Tuning an antibody against a Bacillus XRE-family regulator

A surface crowded with lysines, arginines and glutamates, with a few nonpolar side chains among them, poses an awkward problem: a binder must cover the greasy parts while compensating every charge it takes out of water. Here that surface belongs to a Bacillus DNA-binding transcriptional regulator with an XRE-family helix-turn-helix domain, and the binder is an antibody Fv. All structures and binding effects below are a prediction model's presumably reasonable estimates, and none is measured.

The target sequence is: MGKKRHNLIKARKRKNFTQEQLGALINKQKTVISNWETGYATPALDDAMQIAQILEEDIYNLFSGVEVQENQT

The starting antibody is: VH: QVQLVQSGAEVKKPGSSVKVSCKASGGTFSNYMLSWVRQAPGQGLEYLGWIIALYNKAKYNEKFKGRVTITADKSTSTAYMELSSLRSEDTAVYYCARLMTGYDKEDERVSYWGQGTMVTVSS VL: DVVMTQSPLSLPVTLGQPASISCRSSQSLLNTEGLTYLYWFQQRPGQSPRRLIYKVSNRSSGVPDRFSGSGSGTDFTLKISRVEAEDVGVYYCMQANDFPYTFGQGTKLEIK

Residues are numbered sequentially along each chain. Each trial mutates the baseline, the best design so far, and is judged against it.

Trial 1 changes heavy-chain K to A at position 57, where the lysine rests against target L25. For this binder, the mutation is predicted to hinder binding, and the baseline stays. The variant cannot be placed reliably, but alanine is probably too short to replace the hydrocarbon stretch of lysine.

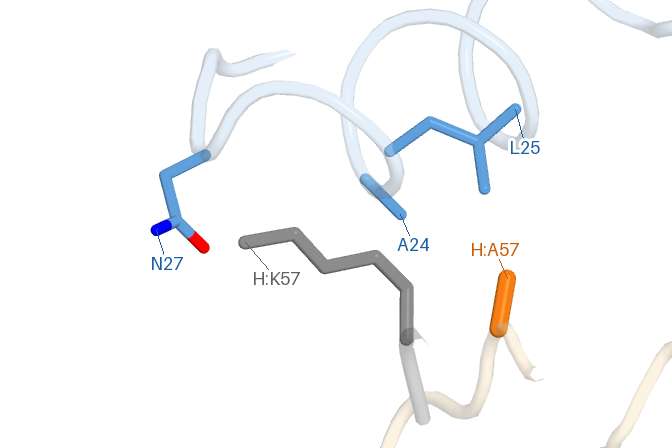
Heavy-chain K to A at position 57, with the old side chain gray, the new one orange, and target A24, L25 and N27 blue. Only one of the repeated predictions is pictured each time, with dashes for its possible hydrogen bonds; the text counts only contacts that most of the models share.

Trial 2 combines heavy-chain G to E at position 102 with light-chain N to L at position 97. The glycine grazes target K15 and N16, and the asparagine's backbone hydrogen-bonds to target K30. The pair is expected to weaken the complex and is dropped. No dependable structure emerges, and either mutation could be responsible.

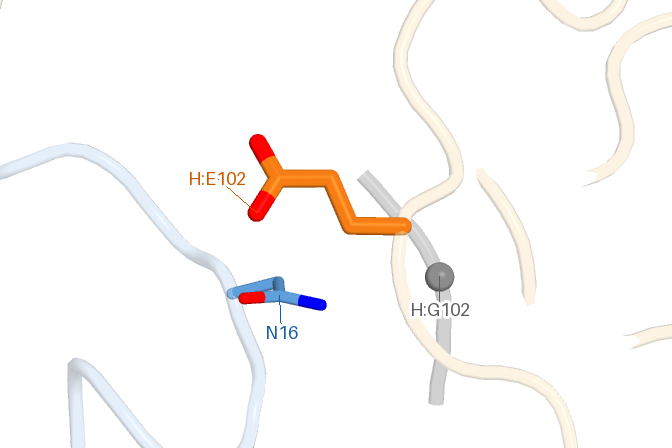
Heavy-chain G to E at position 102, overlaid on the baseline pose beside target N16.

Trial 3 changes heavy-chain M to Y at position 33, which lies against target Q21. The predicted affinity roughly equals that of the baseline, so methionine stays. Tyrosine still meets Q21, but the antibody shifts: heavy-chain Y55, for example, trades target I54 for F17. Such gains and losses may cancel.

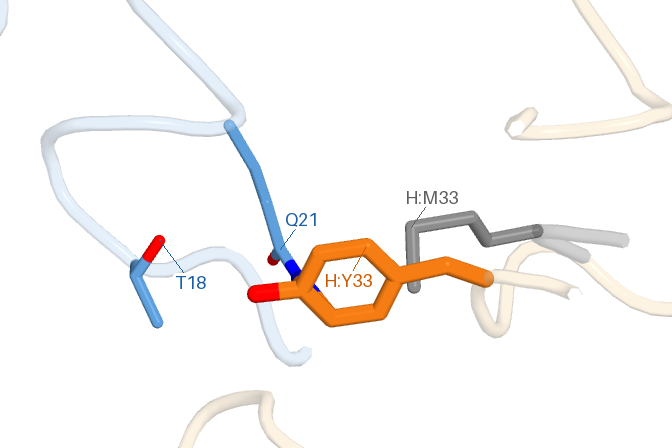
Heavy-chain M to Y at position 33, with target T18 and Q21.

Trial 4 changes light-chain Y to K at position 37, where the ring leans on target T18. For this binder, the mutation is computed to be about neutral and is not kept. Lysine only brushes T18. The pose shifts, giving heavy-chain W50 a hydrogen bond to target E20 while light-chain Y101 loses its bond to target Q21, plausibly an even exchange.

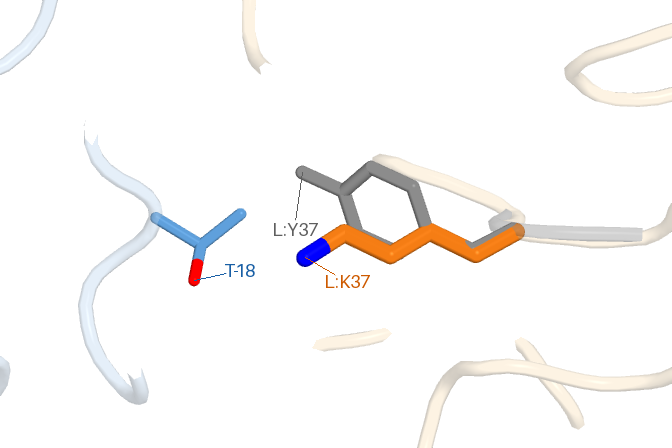
Light-chain Y to K at position 37 near target T18, with the old antibody overlaid on the new pose.

Trial 5 makes two heavy-chain mutations, W to F at position 50 and G to Q at position 102. The tryptophan covers target A24 and L25, while the glycine skims K15 and N16. Note that the pair is expected to weaken the complex, so it is set aside. The pose is uncertain. A smaller ring may cover less of the patch, although the glutamine could also be responsible.

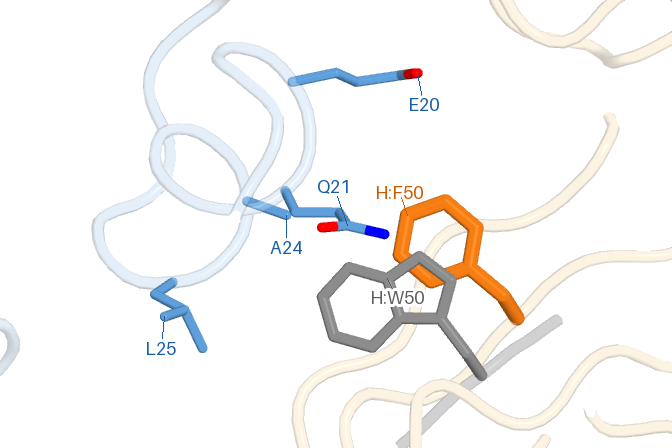
Heavy-chain W to F at position 50, with target E20, Q21, A24 and L25.

Trial 6 changes heavy-chain Y to V at position 55. The tyrosine sits against target L25 and I54 and hydrogen-bonds to the backbone of I54. The predicted affinity trails that of the baseline, which is retained. No reliable pose is available, but valine presumably lacks the reach for these contacts.

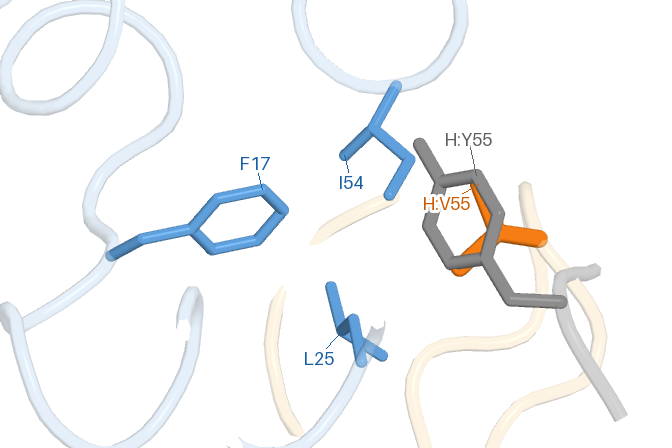
Heavy-chain Y to V at position 55, with target F17, L25 and I54.

Trial 7 changes heavy-chain Y to N at position 55, replacing the same ring on target L25 and I54. This mutation is predicted to hinder binding and is discarded, with its geometry unresolved. Taken with valine, it suggests that neither a small nonpolar group nor a small hydrogen-bonding one substitutes for a broad ring.

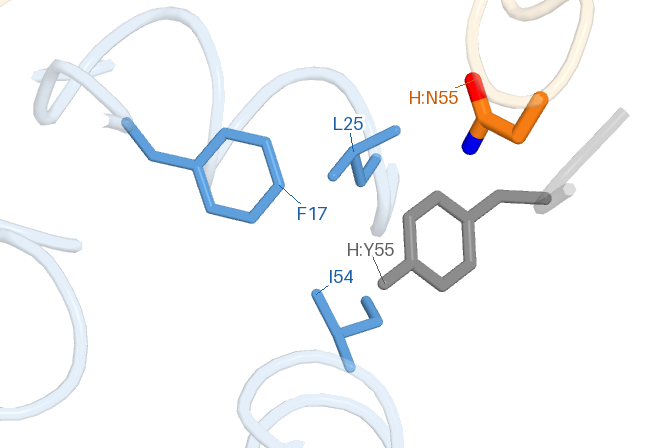
Heavy-chain Y to N at position 55, with target F17, L25 and I54.

Trial 8 pairs heavy-chain Y to F at position 55 with K to V at position 57 of that chain. Both original residues touch target L25, and the tyrosine also engages I54. The combination is expected to weaken the complex and is dropped. No clear pose results. Because shortening heavy-chain K57 is unfavorable alone, this does not show that the tyrosine hydroxyl matters.

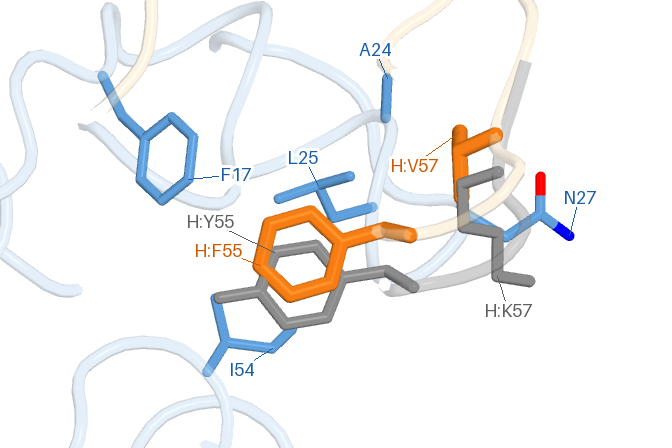
Heavy-chain Y to F at position 55 and K to V at position 57, with target F17, A24, L25, N27 and I54.

Trial 9 joins heavy-chain K to L at position 57 with light-chain Y to N at position 101. The lysine contacts target L25, and the tyrosine hydrogen-bonds to target E20 and Q21. The modelled affinity falls below the baseline's, so neither is kept. The pose is unsettled. Asparagine may be too short for those bonds, but its effect cannot be separated from the leucine's.

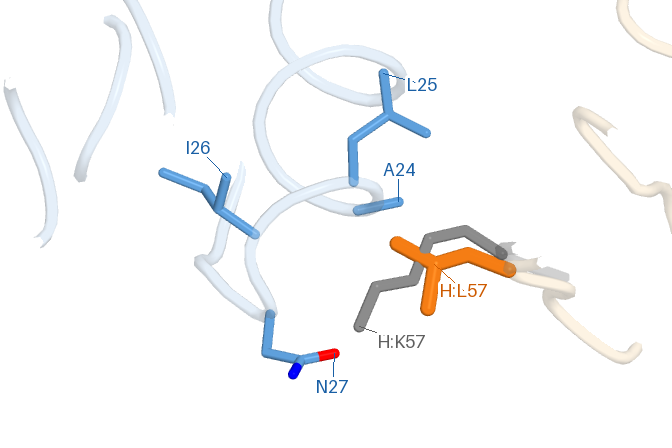
Heavy-chain K to L at position 57, overlaid on the baseline pose with target A24, L25, I26 and N27.

Trial 10 changes light-chain E to Q at position 33. The glutamate forms salt bridges with target R12 and K13 and lies near the like-charged E37. For this binder, the mutation is predicted to hinder binding, and glutamate stays. There is no trustworthy pose, but glutamine is similar in size and uncharged, which points to the lost salt bridges.

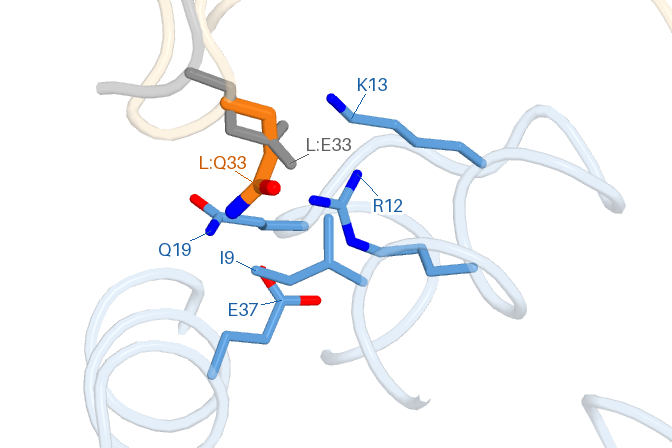
Light-chain E to Q at position 33, overlaid on the baseline pose with target R12, K13 and E37.

Trial 11 changes heavy-chain W to K at position 50 and K to V at position 59. The tryptophan rests on target A24 and L25, and the original lysine pairs with E20. Together the mutations are expected to weaken the complex and are dropped. The placement is doubtful, and losing either the nonpolar cover or the salt bridge could explain the result.

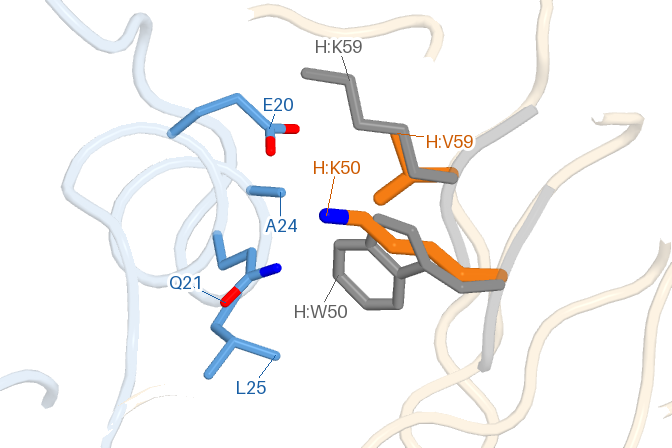
Heavy-chain W to K at position 50 and K to V at position 59, overlaid on the baseline pose with target E20, Q21, A24 and L25.

Trial 12 changes heavy-chain D to N at position 104, which scarcely reaches target R14. The computed affinity about matches that of the baseline, which stays. This charge may contribute little, though the variant's pose is too uncertain to confirm that.

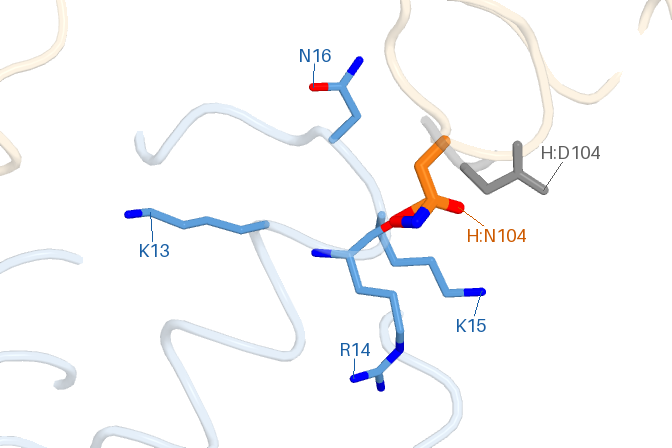
Heavy-chain D to N at position 104, with target K13, R14, K15 and N16.

Trial 13 changes heavy-chain Y to I at position 55 and K to A at position 57, replacing residues that between them cover target L25 and I54. The pair is predicted to hinder binding and is discarded. No firm pose emerges, but the result fits the earlier losses from shortening either side chain.

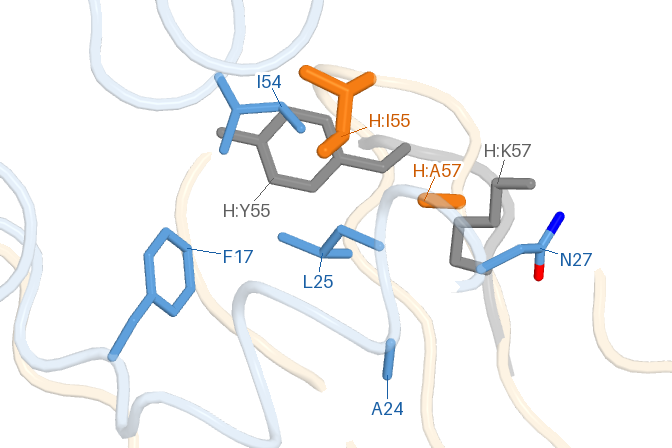
Heavy-chain Y to I at position 55 and K to A at position 57, with target F17, A24, L25, N27 and I54.

Trial 14 changes light-chain E to D at position 33, shortening the acid that pairs with target R12 and K13. Note that this is expected to strengthen the complex greatly, and the variant becomes the baseline. Aspartate nestles against both residues, keeps the R12 salt bridge and makes a backbone hydrogen bond with K13. Nearby, light-chain N31 gains a hydrogen bond to target K30, and light-chain T32 bonds to target Q19 and S34.

The shorter acid probably lets the loop settle closer while preserving the charge that glutamine lacks. That apparently outweighs losses in the heavy chain, where W50 draws back from target L25, I52 loosens on target F17, and Y55 gives up its hydrogen bond.

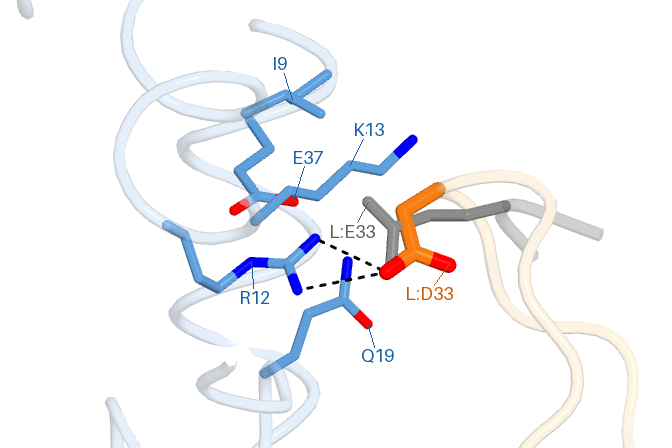
Light-chain E to D at position 33, with target I9, R12, K13, Q19 and E37.

Trial 15 combines heavy-chain M to G at position 100 with light-chain Y to K at position 37. The methionine lightly touches target T18 and Q21, and the tyrosine rests on T18. The predicted affinity trails the baseline's by a wide margin, and both are dropped. No credible pose results. Glycine may loosen the heavy-chain loop, but the lysine's earlier neutrality comes from a different baseline and does not clear it here.

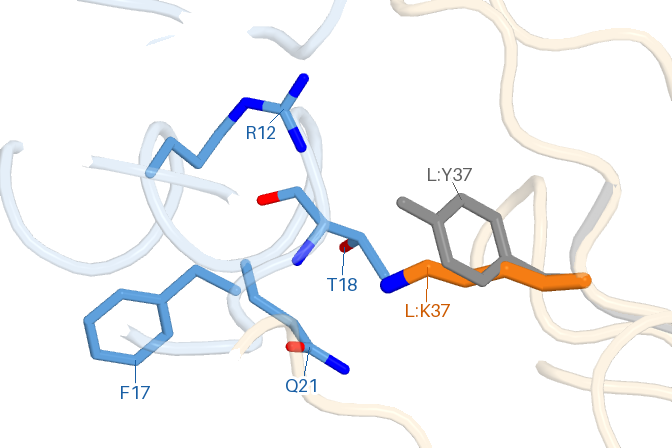
Light-chain Y to K at position 37, overlaid on the baseline pose with target R12, F17, T18 and Q21.

Trial 16 changes heavy-chain I to M at position 52 and G to S at position 102. The isoleucine now only grazes target F17 and L25, as the glycine does K15, N16, F17 and Q21. For this binder, the pair is predicted to help binding, and both enter the baseline. Methionine fits against target F17, Q21 and L25, serine makes a backbone hydrogen bond with N16, and heavy-chain Y55 reaches target F17. The longer, flexible methionine may fill a gap, though neither mutation is tested alone.

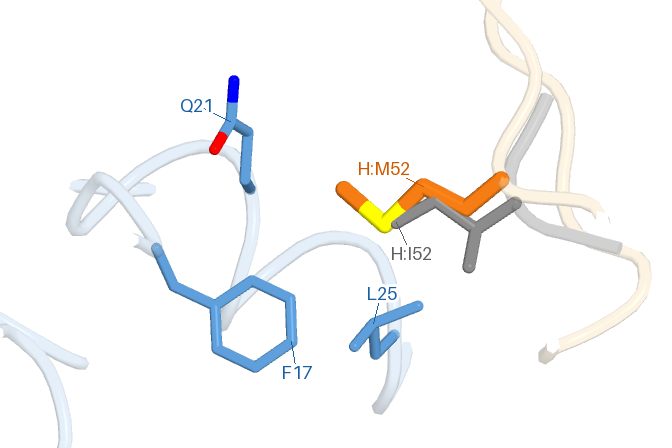
Heavy-chain I to M at position 52, with target F17, Q21 and L25.

Trial 17 combines heavy-chain S to L at position 102 with light-chain N to D at position 31. The serine has its backbone bond with target N16, and the asparagine hydrogen-bonds to target K30. The pair is expected to strengthen the complex and is carried forward. Leucine lies against target F17, and aspartate forms a salt bridge with K30. Heavy-chain Y103 gains a backbone-to-backbone hydrogen bond with target K15, and heavy-chain E108 bonds to target N16. Added packing, charge pairing or both could account for the gain.

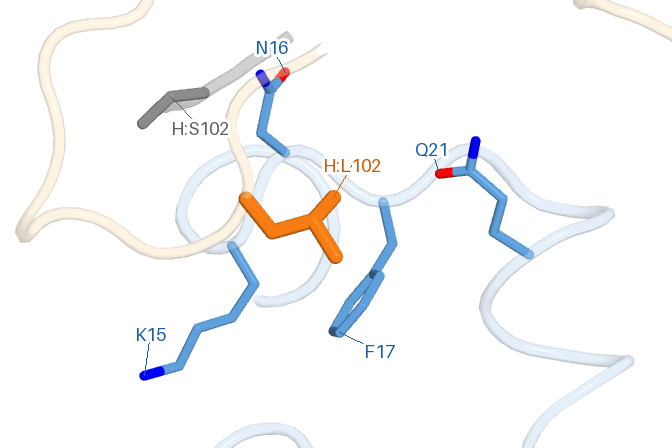
Heavy-chain S to L at position 102 near target K15, N16, F17 and Q21, with the old antibody overlaid on the new pose.

The best design overall carries heavy-chain M52 and L102 with light-chain D31 and D33. It is predicted to bind far better than the start, and its interface is modelled with confidence.

Its sequence is: VH: QVQLVQSGAEVKKPGSSVKVSCKASGGTFSNYMLSWVRQAPGQGLEYLGWIMALYNKAKYNEKFKGRVTITADKSTSTAYMELSSLRSEDTAVYYCARLMTLYDKEDERVSYWGQGTMVTVSS VL: DVVMTQSPLSLPVTLGQPASISCRSSQSLLDTDGLTYLYWFQQRPGQSPRRLIYKVSNRSSGVPDRFSGSGSGTDFTLKISRVEAEDVGVYYCMQANDFPYTFGQGTKLEIK

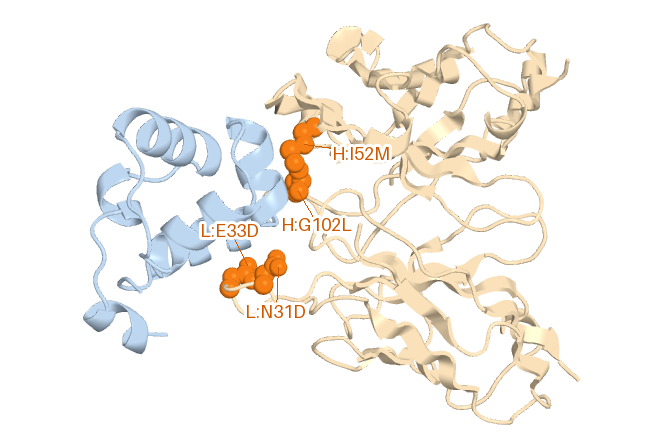
The final complex, with the target pale blue, the antibody pale orange and side chains that differ from the start as orange spheres.

The predictions favor a binder that meets this target's basic residues with light-chain acids. The clearest case is the short D33 against target R12 and K13, while D31 and D98 pair with target K30. Light-chain T32 supplies a hydrogen-bonding partner for target Q19 and S34, and target E20 is met by the positive heavy-chain K59 and the hydroxyl-bearing light-chain Y101.

Over the nonpolar patch of target F17, A24, L25 and I54, the predictions favor heavy-chain side chains with breadth or reach: aromatic W50 and Y55, aliphatic M52 and L102, and the long K57. They argue against neutralizing light-chain position 33 or shrinking heavy-chain positions 55 and 57. Shrinking heavy-chain W50 or M100, or light-chain Y101, also looks risky, though that evidence comes only from paired mutations.